Target, the RQC P-site tRNA stabilizing factor from the Terrabacteria group: MRLDKFLKVSRIIKRRSVASEVCGNGRVKLNGKVARASAEVKAGDILEISFGSGVSRVRITKVQETVRKDDAAELYEVMDGENLRQAAGPKAAQTAAAQADRTDK

Starting design, an 84-residue minibinder: SMSLEERIELFAARVYPNFKEIEEIMERYLEYKLRGEPRRARRERRRLLRAWRRAARRLGILSPREVERNFERVKMYFVEYLMQ

Modelled complex:
């Protein structure tokens, strides 16, 4: 299965166009090596996904073409780091918004 | 004093929640790139840059020229917001 499709199907990255862009910017390593969106992935492979705030590492447990949303987390095991879904929240945006609310023009 | 990278991060943080138009343009831009529609992707990229330059003039965190010169770095902070 393509790396970008796996990221989408597993719901690690909700949209395939975003997954493809993240891979194209060198933010995903497959077994320690920067991988293209078209890289083939299989069970047992290790993904490292870089954010500006840190790195998440997951092991692929199985590969399926389609999976229900509630079962998507069964495709991988988090090894360390923050979950992408939680870490991708708008933390910096929330801080900036709070500061903006306190400051008049 | 803030580094350029810190100012880029702050710019994206202030713009993303307050400029819904930019999120919509980003979504179309990335989708056209994925589909291999380069003319449409270039059109959305131009629209994105124009919207970012307007935000820069309003906020003053980056100059419009700094946004243009650092397009790919600015884009990646917005991509991080869209990963959810």
């Amino acid at each position: 299965m393509r790396l970008d499709k796996f990221l989408k199907v597993s719901r690690i990255i909700k949209r395939r166009s975003v997954a493809s862009e993240v891979c194209g910017n060198g933010r995903v390593k497959l077994n320690g090596k920067v991988a293209r969106a078209s890289a083939e992935v299989k069970a047992g492979d290790i993904l490292e996904i870089s954010f500006g705030s840190g790195v998440s590492r997951v092991r692929i447990t199985k590969v399926q073409e389609t999976v229900r949303k509630d079962d998507a987390a069964e495709l991988y095991e988090v090894m360390d780091g923050e979950n992408l879904r939680q870490a991708a929240g708008p933390k910096a945006a929330q801080t900036a918004a709070a500061q903006a609310d306190r400051t008049d023009k | 004093s803030m580094s350029l990278e810190e100012r880029i991060e702050l710019f994206a943080a202030r713009v993303y929640p307050n400029f819904k138009e930019i999120e919509e343009i980003m979504e179309r831009y990335l989708e056209y790139k994925l589909r291999g529609e380069p003319r449409r992707a270039r059109r959305e990229r131009r629209r994105l840059l124009r919207a970012w330059r307007r935000a820069a003039r309003r906020l003053g965190i980056l100059s419009p020229r700094e946004v243009e010169r650092n397009f790919e770095r600015v884009k990646m902070y917005f991509v991080e917001y869209l990963m959810q």

The site centers on the target helix carrying S17, V18, E21 and V22. Binder helix 2 lies against it, while binder helix 4 also reaches target I13, R27, F51, P90 and A93. All structures and outcomes here come from computation, not from measurement. Every change is made in the binder, and each variant is compared with the parent, the best design so far.

With E27D+R58G, predicted affinity for the target stays about the same. In binder helix 2, the shorter D27 keeps the salt bridge to target R15 but no longer packs against it. Position 58, in helix 3, has no steady target contact before or after. Neither change is kept.

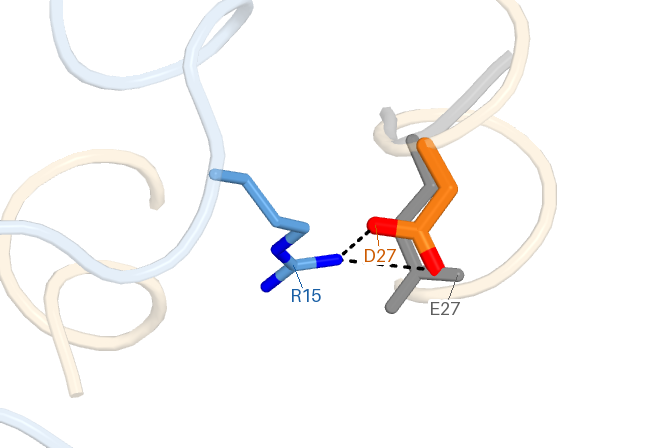
E27D beside target R15, with the old side chain gray, the new one orange and the target in blue. In every panel, a dashed line is a polar contact in that particular model; the text goes by what most predictions agree on, which may be fewer bonds.

E27M improves predicted binding. Methionine gives up the salt bridge to target R15, but still lies against that residue and now reaches target V18. A flexible, nonpolar side chain seems to be worth more here than the charge pair. This variant becomes the parent.

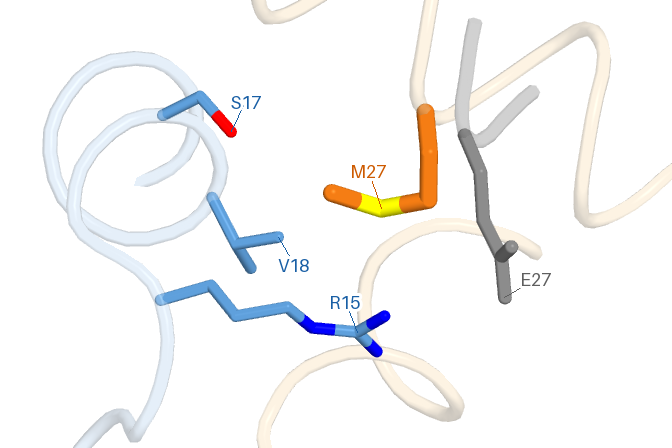
E27M with target R15, S17 and V18.

The sequence containing L82F+Q84S is predicted to bind the target more loosely. In binder helix 4, F82 rests on target V18 as leucine does. At the binder's C-terminus, Q84 only grazes the target, whereas S84 makes a backbone hydrogen bond to target K14. These contacts do not explain the loss, and the parent stays.

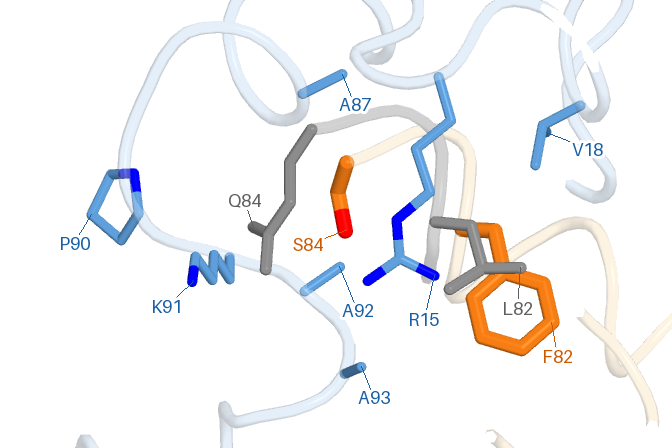
L82F+Q84S with target residues including R15, V18, A87 and P90.

Against the target, M2P+E80F makes for an essentially unchanged binder in the prediction. Near the binder's N-terminus, P2 loses methionine's contact with target A100. In helix 4, F80 packs against target R27, F51 and G52, giving up the salt bridge to R27 and the hydrogen bond to the G52 backbone. Packing may offset those polar bonds. Neither change is carried forward.

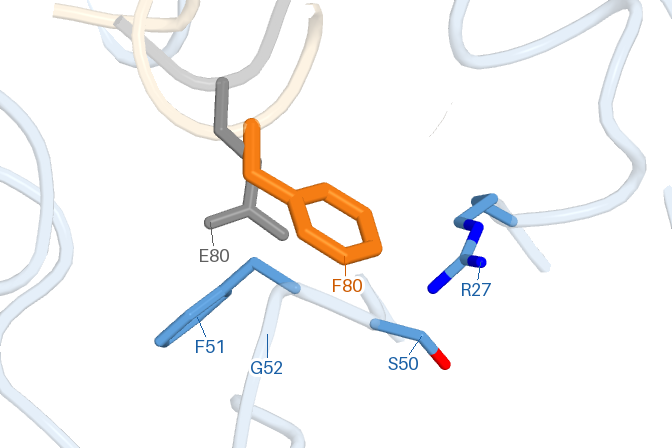
E80F with target R27, S50, F51 and G52.

The modelled complex between the target and the L34F+M83F variant is tighter than the parent's. In binder helix 2, F34 keeps target R16 and S17 and adds S20. In helix 4, F83 keeps target I13 and V22, adds F51 and A88, and forms a hydrogen bond between its backbone and that of target K14. Both rings appear to cover more surface, though this variant cannot divide the credit. Both enter the parent.

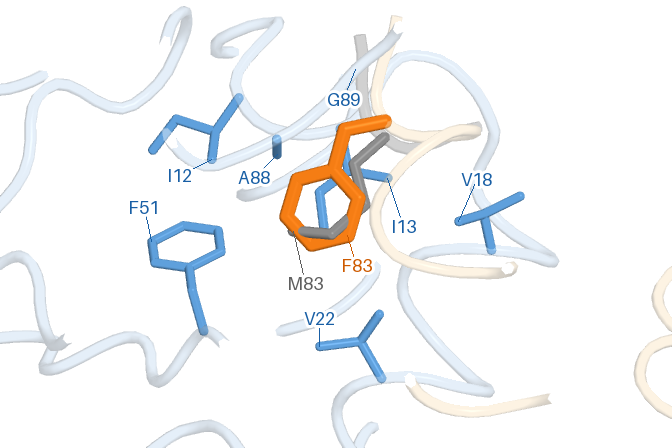
M83F among target I13, V22, F51, A88 and their neighbors.

With A13F+V79I, affinity is expected to fall sharply. In binder helix 1, A13 sits against target A93, but F13 finds no steady contact. Position 79, in helix 4, only brushes the target as either residue. The binder shifts, and helix 1 loses contacts with target A96, A97 and A100. The ring may be too large for so close an approach, though V79I could contribute. The pair is dropped.

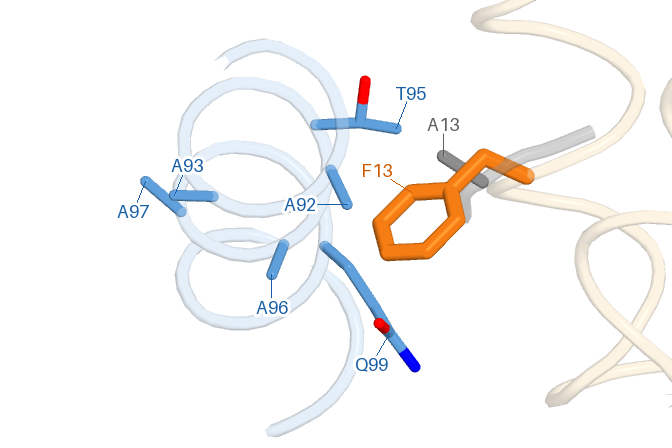
A13F with target residues including A93, A96 and A97.

L30H+Y81I greatly weakens predicted binding. In the parent, L30 in helix 2 lies on target V18 and E21, and Y81 in helix 4 covers target A92 and A93. The variant cannot be placed reliably on the target, so there are no new contacts to read. Either change could be responsible, and neither is kept.

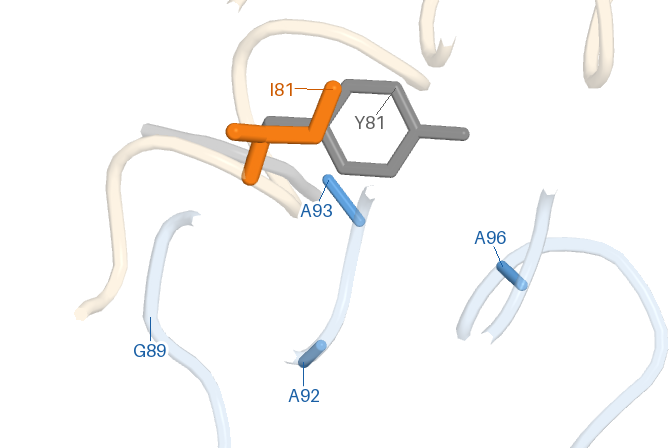
Y81I with target G89, A92, A93 and A96.

The sequence containing F83H binds more loosely in the model. H83 retains target I13 and F51 and the backbone bond to target K14, but loses target V22 and A88. The smaller, more polar ring probably suits this hydrophobic cluster less well. The parent keeps F83.

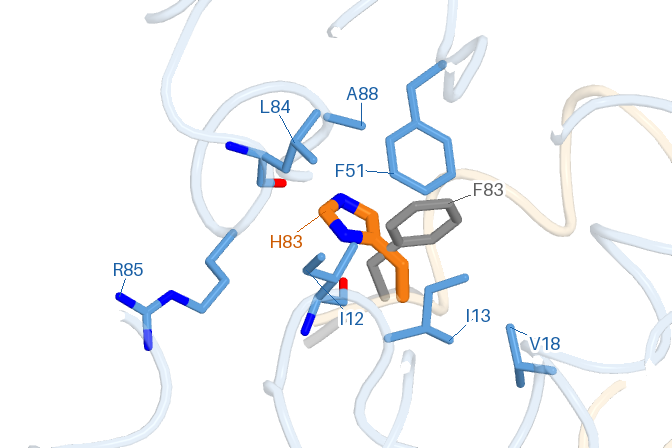
F83H with target residues including I13, F51 and A88.

Against the target, P17L makes for a better predicted binder. Proline at this position in helix 1 has no steady target contact, while leucine packs against target A93 and Q94. Binder Y16 also gains target A93, and binder Q84 trades a hydrogen bond to the target R11 backbone for one to target R85. Added nonpolar contact is a likely reason, and removing proline may also steady the helix. L17 joins the parent.

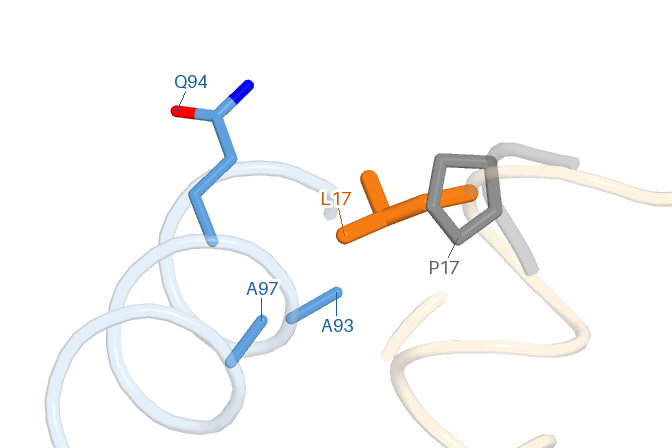
P17L with target A93, Q94 and A97.

The complex with the L30I+L82P variant is computed to be far less tight than the parent's. Both leucines touch target V18 in the parent, and the variant has no dependable placement. Proline may disrupt binder helix 4, and β-branched isoleucine may fit poorly in helix 2, but the effects cannot be separated. The parent stands.

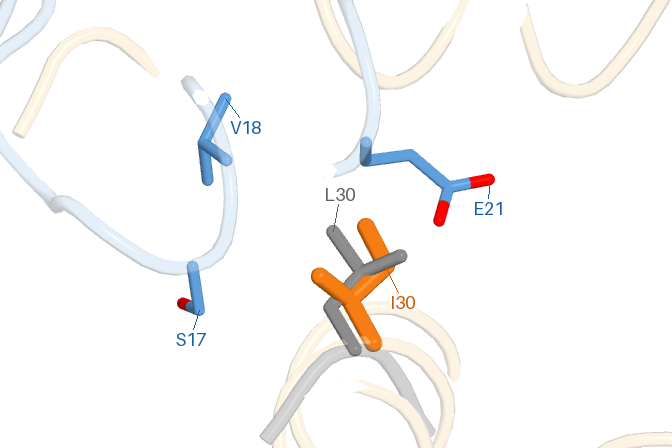
L30I with target S17, V18 and E21.

With F34L, predicted affinity drops steeply. Back at its starting identity, binder position 34 touches only target S17, losing R16 and S20. This reversal isolates one half of the earlier L34F+M83F pair and suggests that the ring matters in its own right, probably because it spans more of the target helix. F34 stays.

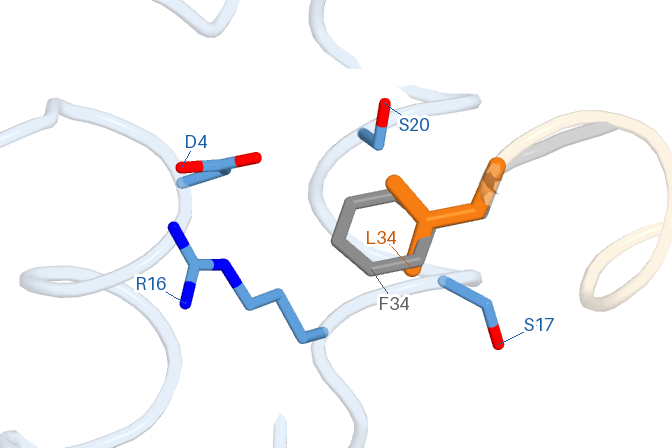
F34L with target D4, R16, S17 and S20.

Y81E weakens modelled binding by a wide margin. Tyrosine covers target A92 and A93, whereas glutamate holds no steady contact. The binder moves, and its helix 1 loses contacts with target A93, A96 and A100. An alanine-rich surface offers a carboxylate no charge partner, which plausibly explains the loss. The change is discarded.

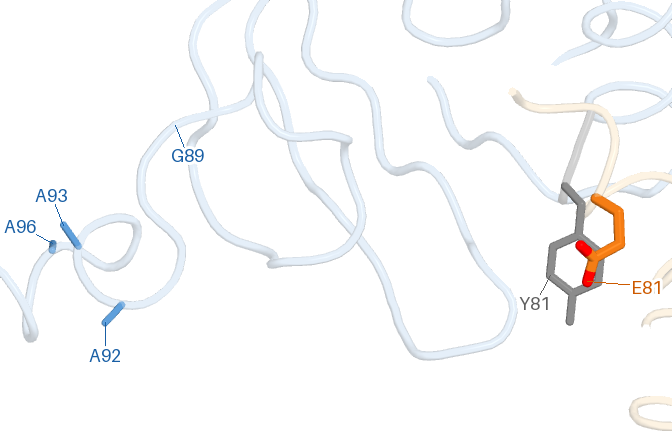
Y81E with target G89, A92, A93 and A96.

The sequence containing Y16L+L30N is predicted to bind much more loosely. In the parent, Y16 in helix 1 rests on target P90 and A93, and L30 on target V18 and E21. No trustworthy arrangement emerges for the variant. Every replacement of binder L30 so far ends this way, which hints that leucine matters, but each comes with a second change. The parent is unchanged.

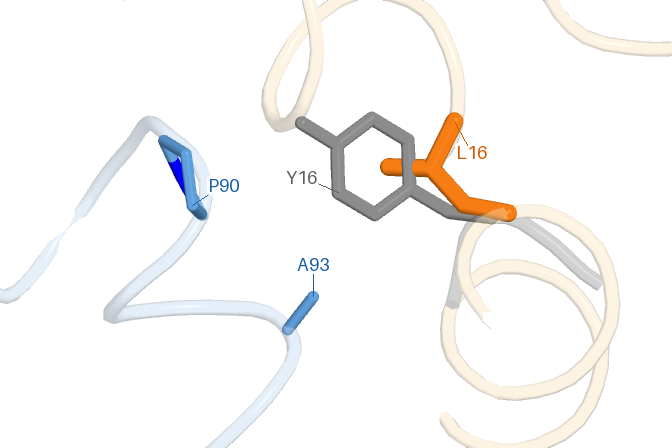
Y16L, with the variant laid onto the parent's pose, beside target P90 and A93.

Against the target, E31T+Q84R makes for a far worse binder in the model. In helix 2, E31 packs against target S17 and hydrogen-bonds to it, while T31 hardly reaches it. Binder R84 gains a hydrogen bond to the target R11 backbone, but loses glutamine's bond to target R85 and puts a positive charge beside that arginine. Lost reach and repulsion may both count. Neither change is kept.

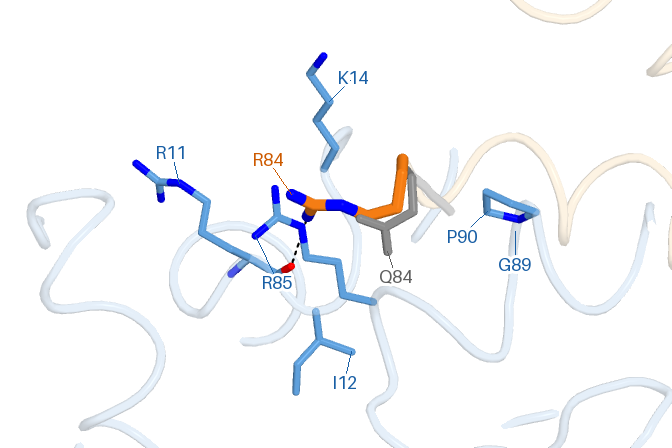
Q84R with target residues including R11, K14 and R85.

The predicted complex with the L82Y variant is much looser than the parent's. Tyrosine still packs against target V18, but the backbone hydrogen bond to target K14 passes from binder F83 to Y82. Binder E31 stops packing against target S17, and binder E72 comes close to the like-charged target E21. A ring here may push the interface out of register, which would also fit the loss with L82F+Q84S. L82 stays.

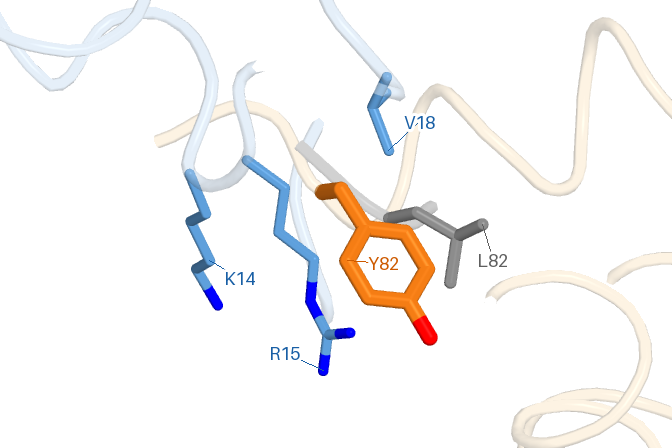
L82Y with target K14, R15 and V18.

With L10M+E80L, affinity is expected to increase. In binder helix 1, M10 keeps target A100 and adds Q99, while binder A13 and R14 gain contacts with target A97. Binder L80 loses the salt bridge to target R27 and the hydrogen bond to target G52, but keeps its packing against target R27 and F51 and its backbone bond to target G89. Closer seating of helix 1 may explain the gain, though neither change is tested alone. Both are carried forward.

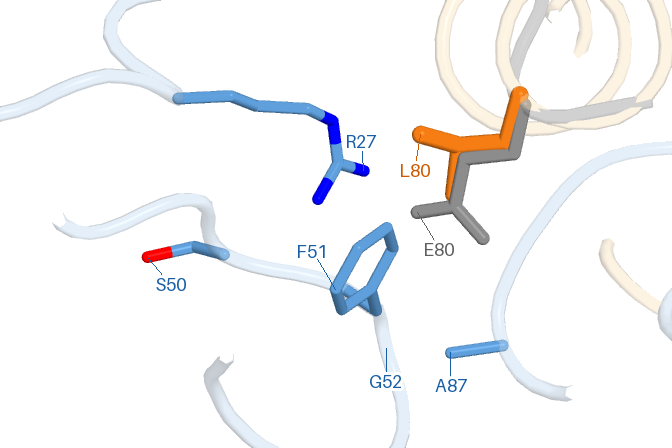
E80L with target R27, S50, F51, G52 and A87.

The best design overall carries L10M+P17L+E27M+L34F+E80L+M83F. It is predicted to bind far better than the starting design, and its interface is modelled with confidence.

Final sequence: SMSLEERIEMFAARVYLNFKEIEEIMMRYLEYKFRGEPRRARRERRRLLRAWRRAARRLGILSPREVERNFERVKMYFVLYLFQ

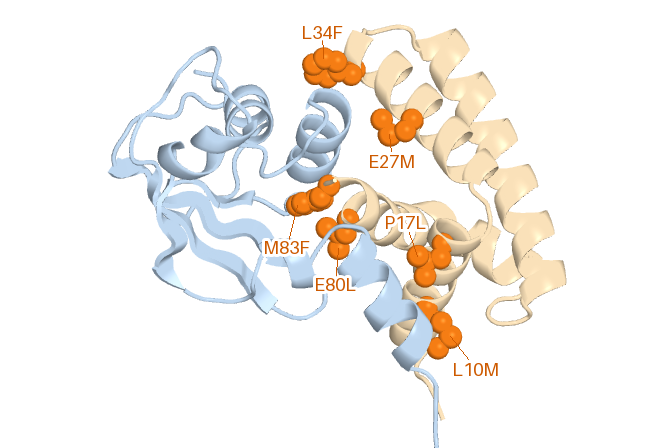
The whole final complex, with the target pale blue, the binder pale orange and the side chains that differ from the start as orange spheres.

The predictions favor a binder that covers this target with well-sized nonpolar side chains. Along target R15 to E21, binder helix 2 does best with methionine at 27 and phenylalanine at 34, each supported by a single change. Keeping binder L30 and the hydrogen-bonding E31 also looks prudent, though that evidence comes from paired changes. Binder K33 and K75 pair with target E21 in both the starting and final designs but are untested.

In binder helix 4, the favored residues are phenylalanine at 83 against target I13, V22 and F51, tyrosine at 81 over target A92 and A93, and leucine at 82 on target V18. Binder position 80 appears not to need its charge. Against the target's alanine-rich stretch from A93 to A100, the predictions favor leucine at binder position 17 and, less certainly, a small residue at 13 and methionine at 10.

They disfavor shrinking binder F34, placing a polar ring at 83, an acid at 81 or an aromatic ring at 82. Paired changes also warn against bulk at 13, proline at 82, and a positive charge at 84 beside target R85.